# Recognizing a mixed acidic and hydrophobic surface on GspF

A surface that mixes exposed carboxylates with nonpolar side chains poses two problems at once. A partner must fit the greasy parts closely enough to displace water, yet avoid stranding the charges beside them. This site on the general secretion pathway protein GspF, from Gammaproteobacteria, was such a surface, and the partner was an 88-residue helical minibinder.

Target sequence, possibly a single domain of the protein: MYSVQPKTAEEYVRLVEQALIEIDELRACFEFDMEDAGGQLGYLEPLEQGLKELRASMADGSYHFENRDLAFMEIANKYKSQLPFAHLLAVINHTHRNGLAVDEA

Starting binder: NEEDVEVTEEENEEYKVIFERLLPKLVKVAKIVLANDDEEFKDLRELARRQLRIAYRLYENEELNWLVKVRKLVIIYRMIVRIDEEIQ

A model of the two together, with the target as the first chain:
Amino acid sequence: MYSVQPKTAEEYVRLVEQALIEIDELRACFEFDMEDAGGQLGYLEPLEQGLKELRASMADGSYHFENRDLAFMEIANKYKSQLPFAHLLAVINHTHRNGLAVDEA
Amino acid sequence: NEEDVEVTEEENEEYKVIFERLLPKLVKVAKIVLANDDEEFKDLRELARRQLRIAYRLYENEELNWLVKVRKLVIIYRMIVRIDEEIQ
Repeated sequence: MYSVQPKTAEEYVRLVEQALIEIDELRACFEFDMEDAGGQLGYLEPLEQGLKELRASMADGSYHFENRDLAFMEIANKYKSQLPFAHLLAVINHTHRNGLAVDEA
Repeated sequence: NEEDVEVTEEENEEYKVIFERLLPKLVKVAKIVLANDDEEFKDLRELARRQLRIAYRLYENEELNWLVKVRKLVIIYRMIVRIDEEIQ
């Protein structure tokens, strides 16, 4: 499935919520193995926190687009090779920098 | 607690059938992922390989009912598909 650039605020919020789901699912898959893999996923905590803060700012109306990377992108880029949802994060960040997609009739 | 979810015997057998239908689809995608030999995606391939082992372990597990196993398998399947999409 390819992530589509969001055209509405609601679509953008859903991408952020999906990213949080992906983090939960990645953790769950390591827990299914019942091995001590939590230490290898420690980077997920600050990534998750950043996404939660983004979601909260959208919900309380303080969020604004800005032509600079979201803070959590430093972590996302560092661990890109281990993230099965890196493209989703890139779409979220691209939208942050450029605003919502518009239909051109 | 997912392990405490109760199902009837009939429901349990229905979920077993669902598991058995989903597993080959998961294996097919996993084989595509694992055939990729690009060093850039080594970590994602290893993640997929680990998930494939867990899927087989779930099938053989004797403690979980099949509803719980299907829920876990769906999460594993989605992860393998995500890996395939990232590699493509």

On the target, a helical stretch displayed L26, C29, F30 and F32 among the acidic E22, E25 and D33. A second segment, from S81 to H87, included a loop carrying P84. The binder faced these with its second and third helices.

Every structure and outcome here was computed by a predictive model, and none was measured in a laboratory. Each mutant was made from the best design up to that point, the incumbent, and compared with it. All mutations were in the binder, and the residues they touched were the target's.

## 1. Q51Y

Binder Q51, on helix 2, lay against target C29. According to the prediction, the Q51Y mutant bound far worse than the incumbent, the starting design, and was discarded. The model could not place it reliably, so no new contacts could be read. Possibly a hydroxyl at the tip of a rigid ring was hard to accommodate on this nonpolar patch.

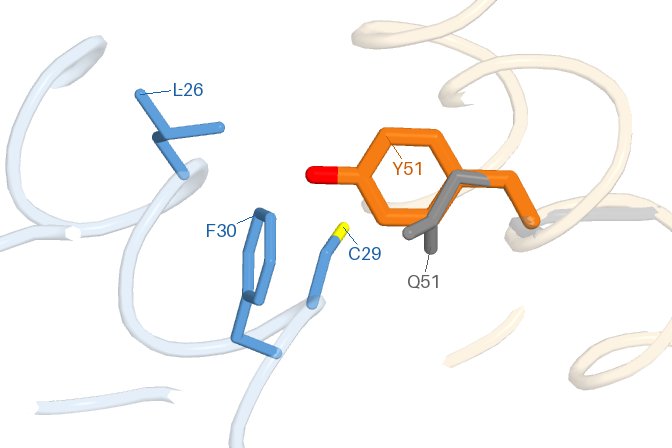
Q51Y, laid onto the earlier design's pose, with the old side chain in gray, the new one in orange and target L26, C29 and F30 in blue. In every panel, a dashed line is a polar contact in that particular model; the text counts only contacts that most of the models share.

## 2. E86D

Binder E86, on helix 3, lay along target P84 through H87 and hydrogen-bonded to the backbone of A86 and H87. Engineered into the incumbent, E86D greatly loosened predicted binding and was dropped. No dependable binding geometry emerged. Aspartate holds its charge closer to the main chain and favors helices less than glutamate does, and either property might have mattered.

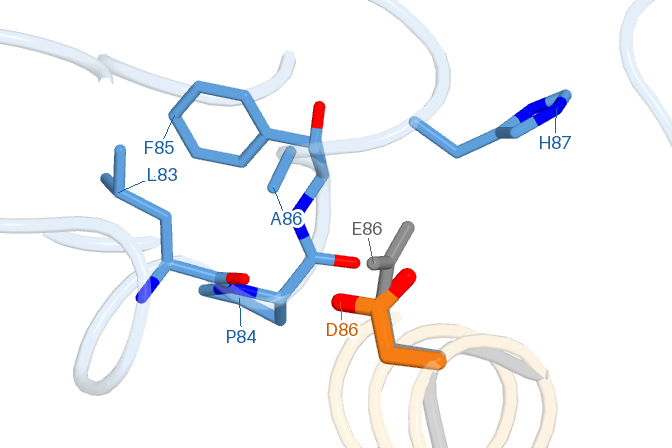
E86D, laid onto the earlier design's pose, beside the target's L83 to H87.

## 3. Q51M

This mutation exchanged the amide of binder Q51, next to target C29, for a thioether. Q51M vs. the incumbent: stronger predicted binding, making it the new incumbent. Methionine kept C29 and also reached F30. Nearby, binder I54 gained F30 and R50 hydrogen-bonded to Q40, although L47 lost L26 and K72 lost F32. A flexible, nonpolar chain probably suited this patch because it could be buried without stripping water from an amide.

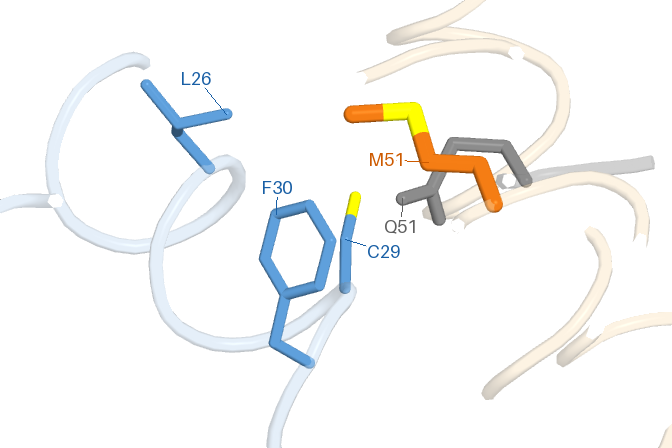
Q51M with target L26, C29 and F30.

## 4. L47I

In the incumbent, L47 on binder helix 2 rested on target F30. The L47I mutant was predicted to bind worse and was set aside. Isoleucine still touched F30 and added Q82, so the contacts alone did not explain the decline. Moving the branch toward the backbone may have impaired the fit against the ring.

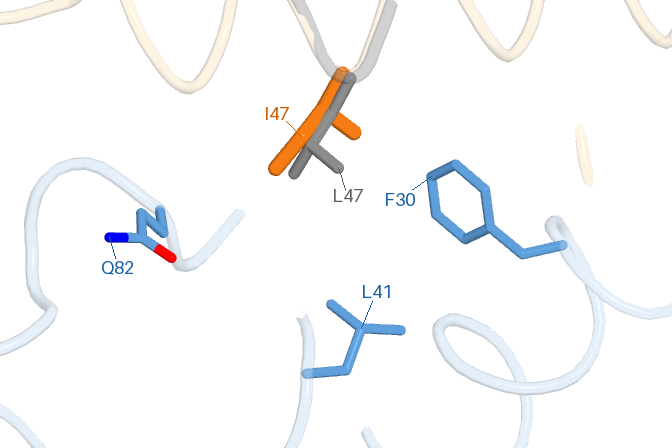
L47I with target F30, L41 and Q82.

## 5. R82I

Binder R82, on helix 3, formed a salt bridge with target E22, hydrogen-bonded to Y2 and touched M1 and P84. Introducing R82I sharply weakened modelled binding, and the incumbent stood. The binder shifted, leaving isoleucine against S81 and P84, while binder D43 and L44 both lost Q82. A short hydrocarbon could not pair with E22, which probably removed an anchor for the original orientation.

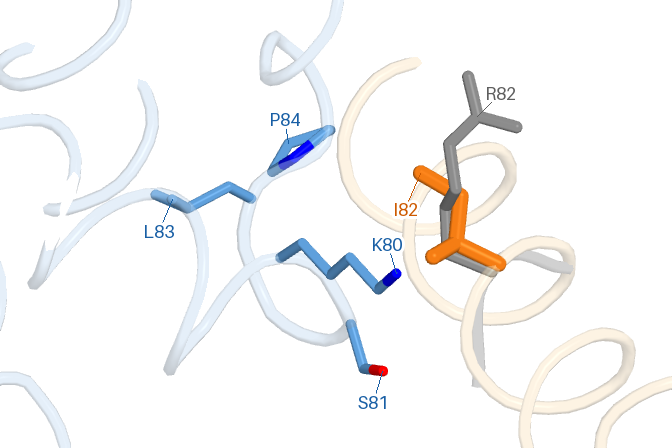
R82I with target K80, S81, L83 and P84, the old binder laid onto the new pose.

## 6. M51F

Binder M51 contacted target C29 and F30. M51F vs. the incumbent: about equivalent in predicted binding, so methionine stayed. The ring touched L26 and C29, and binder K72, I75 and I76 gained F32, while I54 lost F30. These exchanges may have cancelled out. Since phenylalanine fitted, the earlier trouble with tyrosine more likely came from its hydroxyl than from its ring.

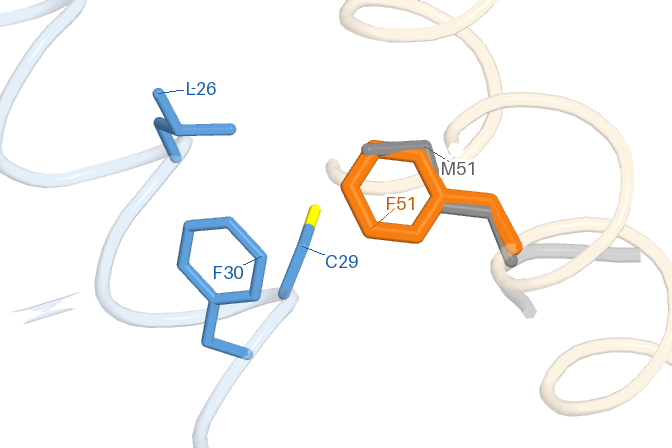
M51F with target L26, C29 and F30.

## 7. E86K

Binder E86 now touched target P84 and hydrogen-bonded to the H87 backbone. According to the prediction, the charge-reversed E86K mutant bound much as the incumbent did, and it was not adopted. Lysine only grazed P84 and made no such bond. Apparently neither the negative charge nor the hydrogen bond contributed much.

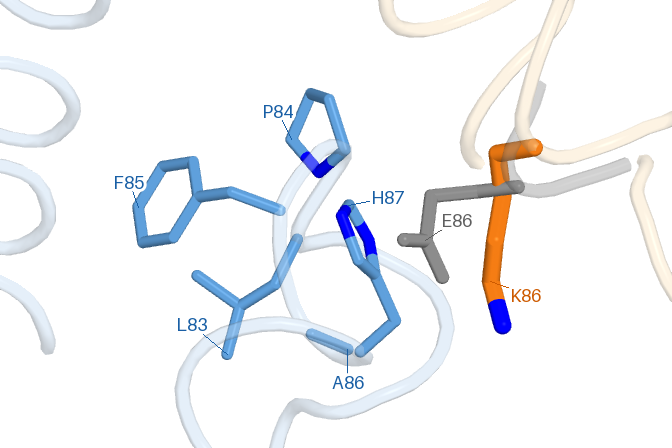
E86K beside the target's L83 to H87.

## 8. I75Y

I75, on binder helix 3, sat against target E25 and A28. Placed in the incumbent, I75Y loosened predicted binding and was rejected. Tyrosine met the same residues, so the contacts offered no clear cause. Its larger, more polar ring may have fitted less well than a compact aliphatic group.

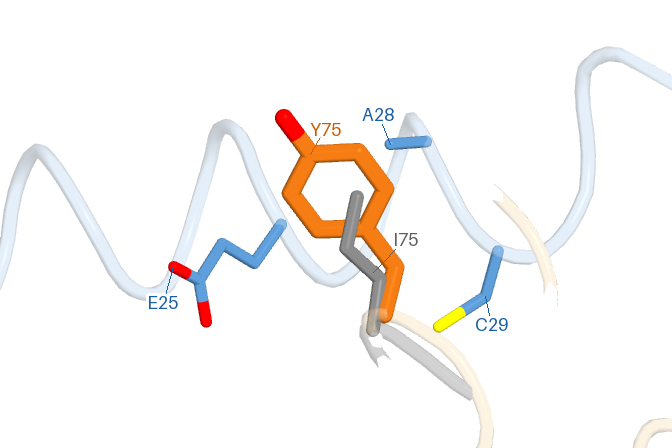
I75Y with target E25, A28 and C29.

## 9. R82Y

Tyrosine next replaced binder R82, which bridged to target E22 and also met M1, Y2 and P84. R82Y vs. the incumbent: far weaker predicted binding, and arginine was retained. Tyrosine touched M1, E22, P84 and F85 and hydrogen-bonded to E22, while binder R78 picked up a salt bridge to E22. The result suggested that a neutral hydrogen bond, even with help from a neighbor, could not replace the cation at this position.

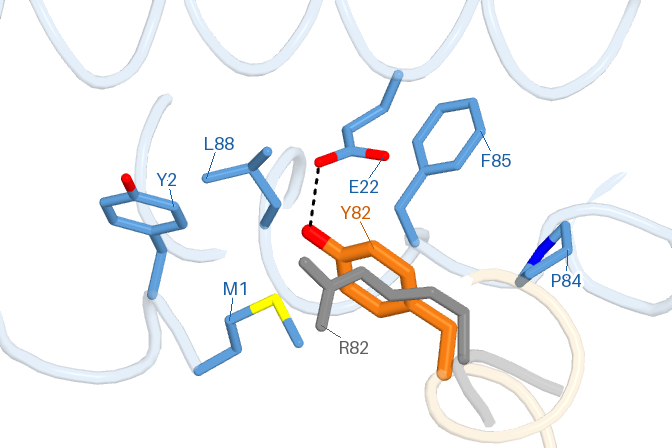
R82Y with target M1, Y2, E22, P84, F85 and L88.

## 10. E86D with M51 present

E86D was tried again, now in the M51 background, where binder E86 met target P84 and the H87 backbone. The mutant was predicted to bind far worse than the incumbent and was discarded. Aspartate merely brushed M1, L83 and P84, and binder D43 and L44 lost their contacts with Q82, L44 also leaving P84. Because lysine had given up the hydrogen bond harmlessly, the cause was probably particular to aspartate, perhaps its short reach combined with its charge, or its effect on the helix.

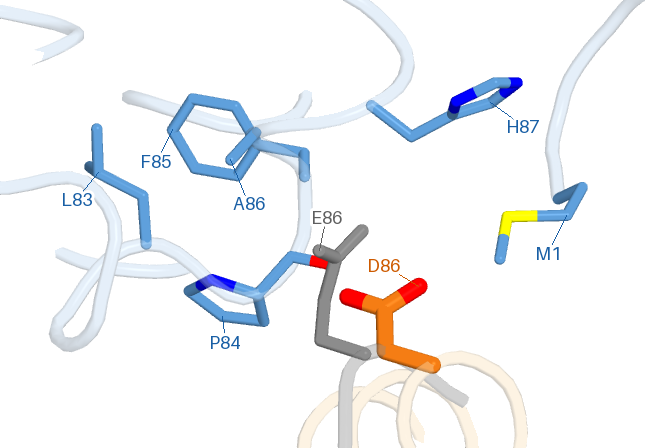
E86D with target M1 and L83 to H87.

## 11. M79V

Binder M79, on helix 3, spanned target E25, L26, C29 and P84. Engineered into the incumbent, M79V tightened predicted binding and was carried forward along with Q51M. Valine kept E25, L26 and C29 but no longer reached P84. Binder L47 regained L26, and K72 and I75 met F32, while M51 and I54 lost F30. The smaller side chain may have let the helices settle more comfortably against the target.

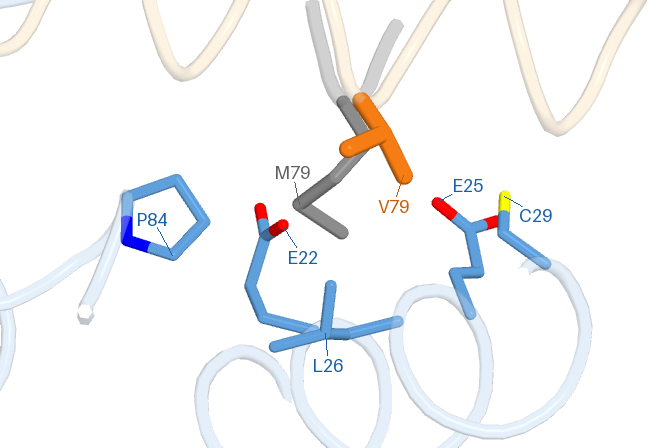
M79V with target E22, E25, L26, C29 and P84.

## 12. D43E

D43, on binder helix 2, hydrogen-bonded to target S81 and lay against S81 and Q82. D43E vs. the incumbent: essentially equivalent in the prediction, so aspartate remained. Glutamate preserved these interactions, and binder M51 regained F30. This edge of the interface seemed to have room for an extra methylene.

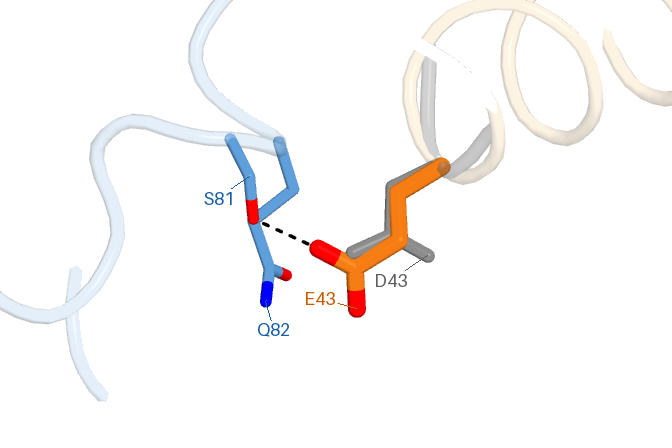
D43E with target S81 and Q82.

## 13. I32E

Binder I32, on helix 1, had no persistent contact with the target. According to the prediction, the I32E mutant bound worse than the incumbent, and it was not kept. Glutamate made no lasting contact either, but binder I75 and I76 lost target F32 amid other small rearrangements. The effect was presumably indirect: a charge may have disturbed the binder's own helix packing, or been unwelcome near an acidic target.

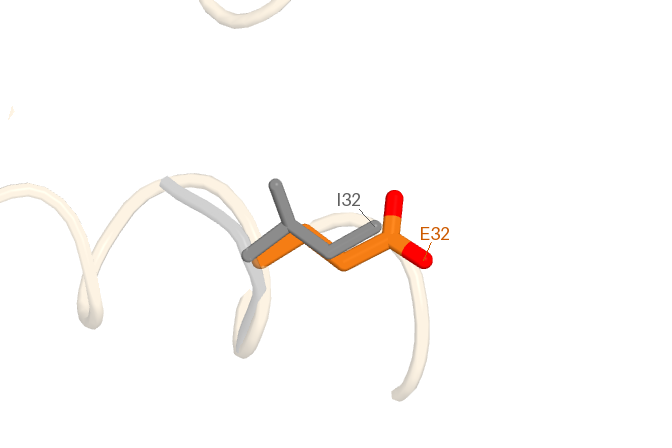
I32E, with no target residue close enough to be drawn.

## 14. R50H

R50, on binder helix 2, lay against target F30, formed salt bridges with D33 and D36, and hydrogen-bonded to Q40 and the D36 backbone. The R50H mutation greatly loosened predicted binding and was dropped. In a shifted pose, histidine touched F30, E35 and Q40 and hydrogen-bonded to D33 and Q40. The salt bridges were gone, and binder D43 left S81 and Q82. A short, mostly neutral imidazole probably could not serve this acidic cluster as a long, charged arginine had.

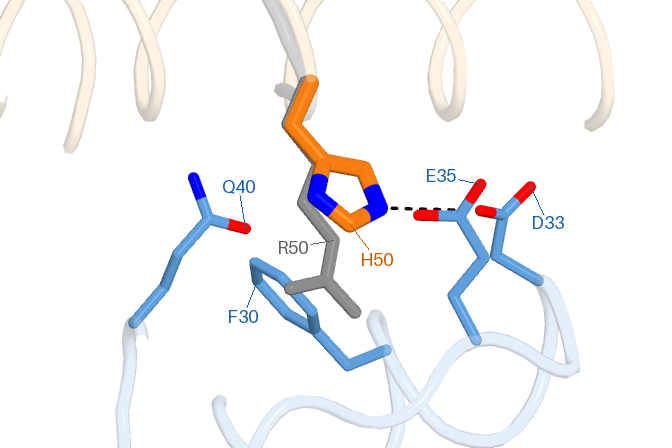
R50H with target F30, D33, E35 and Q40, the old binder laid onto the new pose.

## 15. R82H

In the current incumbent, binder R82 engaged target E22, with which it formed a salt bridge. R82H vs. the incumbent: weaker predicted binding, so arginine stayed. The binder moved, and histidine hydrogen-bonded to the backbone of K80 and L83 while touching S81, L83 and P84. Binder D43 lost S81 and Q82. The new bonds apparently did not make up for the missing ion pair.

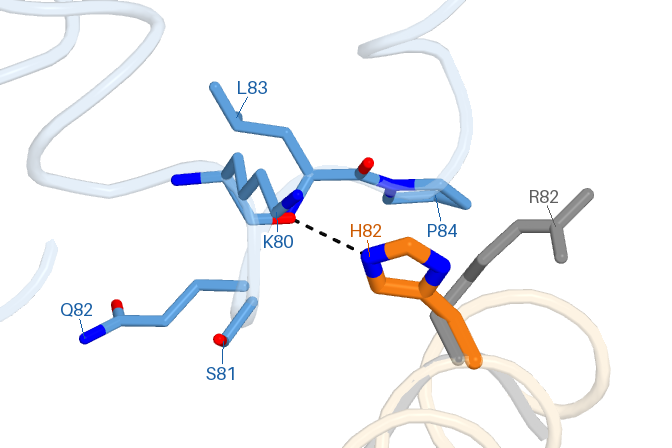
R82H with the target's K80 to P84, the old binder laid onto the new pose.

## 16. L44Q

L44, on binder helix 2, nestled against target Q82 and P84. The L44Q mutant was predicted to bind far worse than the incumbent and was rejected. Its position on the target could not be established with confidence. A proline ring offers a nonpolar face and no hydrogen-bond donor, so an amide was plausibly a poor substitute for leucine there.

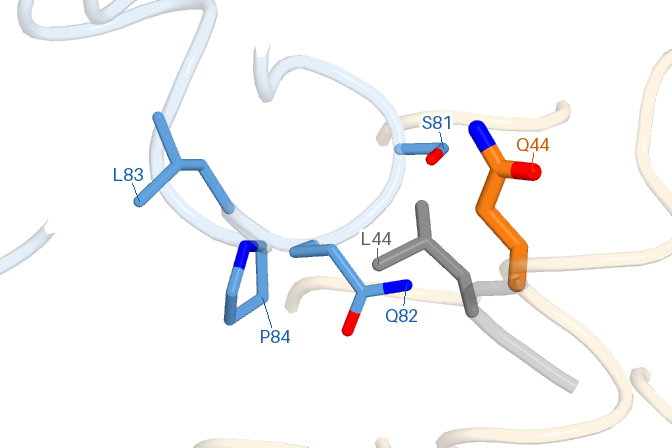
L44Q with target S81, Q82, L83 and P84.

## 17. R82E

This mutation reversed the charge of binder R82, the salt-bridge partner of target E22. Engineered into the incumbent, R82E severely weakened predicted binding and was discarded. The model found no convincing arrangement for the complex. In the original pose, a carboxylate would have faced E22, with E25 nearby, probably turning attraction into repulsion.

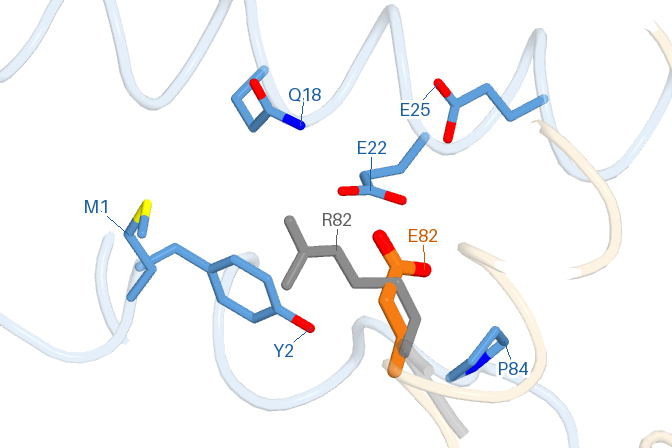
R82E with target M1, Y2, Q18, E22, E25 and P84.

## 18. E86A

Binder E86 here touched target P84, A86 and H87 and hydrogen-bonded to the backbone of the latter two. E86A vs. the incumbent: about equivalent in predicted binding, and glutamate was left in place. Alanine touched only P84, which binder I83 now met as well. As with lysine, the backbone bonds seemed dispensable. Shortness alone therefore could not account for the aspartate results.

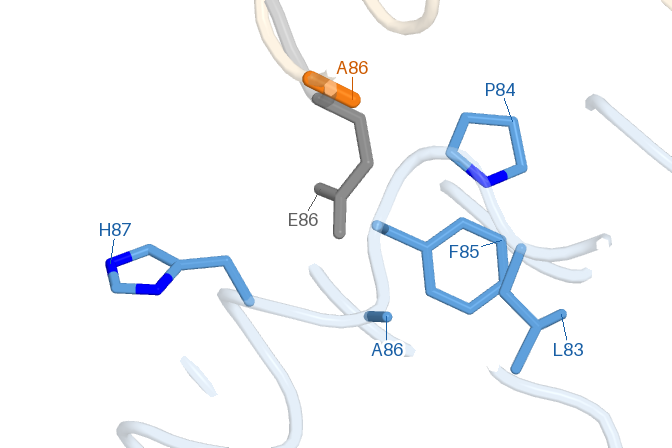
E86A beside the target's L83 to H87.

## 19. D43F

An aromatic ring replaced binder D43, which touched target S81 and Q82 and hydrogen-bonded to S81. According to the prediction, the D43F mutant bound about as well as the incumbent, and it was not adopted. Phenylalanine kept both neighbors without the hydrogen bond, and binder I54 gained F32. Either that bond was worth little or the added nonpolar contact offset its loss.

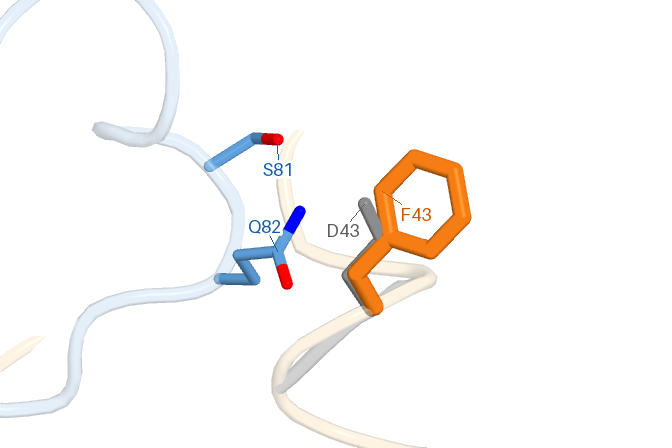
D43F with target S81 and Q82.

## What the predictions favored

The best design carried Q51M and M79V. It was predicted to bind far better than the starting design, with a confidently modelled interface.

Final binder: NEEDVEVTEEENEEYKVIFERLLPKLVKVAKIVLANDDEEFKDLRELARRMLRIAYRLYENEELNWLVKVRKLVIIYRVIVRIDEEIQ

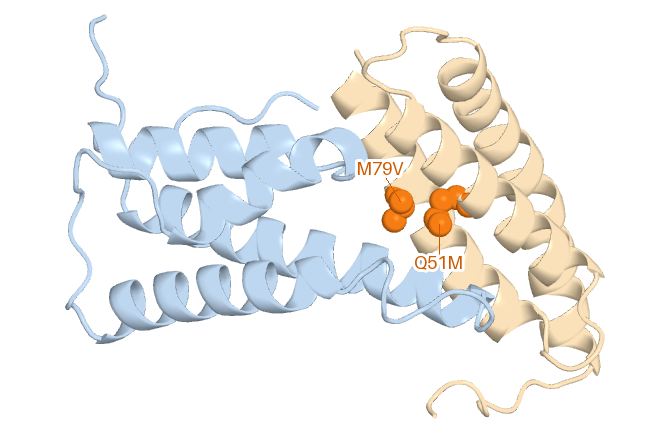
The final complex, with the target in pale blue, the binder in pale orange and the side chains that differ from the start as orange spheres.

The predictions favored a closely fitted nonpolar center facing target L26, C29, F30 and P84. In the binder, that meant leucine at 44, leucine over isoleucine at 47, methionine or phenylalanine at 51, isoleucine over tyrosine at 75 and valine over methionine at 79. Fit appeared to matter more than bulk.

Around that center, the predictions favored long cations facing the target's acids: binder R50 for D33 and D36, and R82 for E22. Every replacement tried at these positions lowered predicted binding, even when it made hydrogen bonds. Binder R57 and R78 also formed salt bridges, with D33 and E25, but were never tested.

The edges were more permissive, with binder position 43 accepting glutamate or phenylalanine and position 86 accepting lysine or alanine. The choices to avoid, by these predictions, were glutamine at 44, tyrosine at 51, aspartate at 86, glutamate at 32 despite its lack of target contact, and the loss of either arginine at 50 or 82.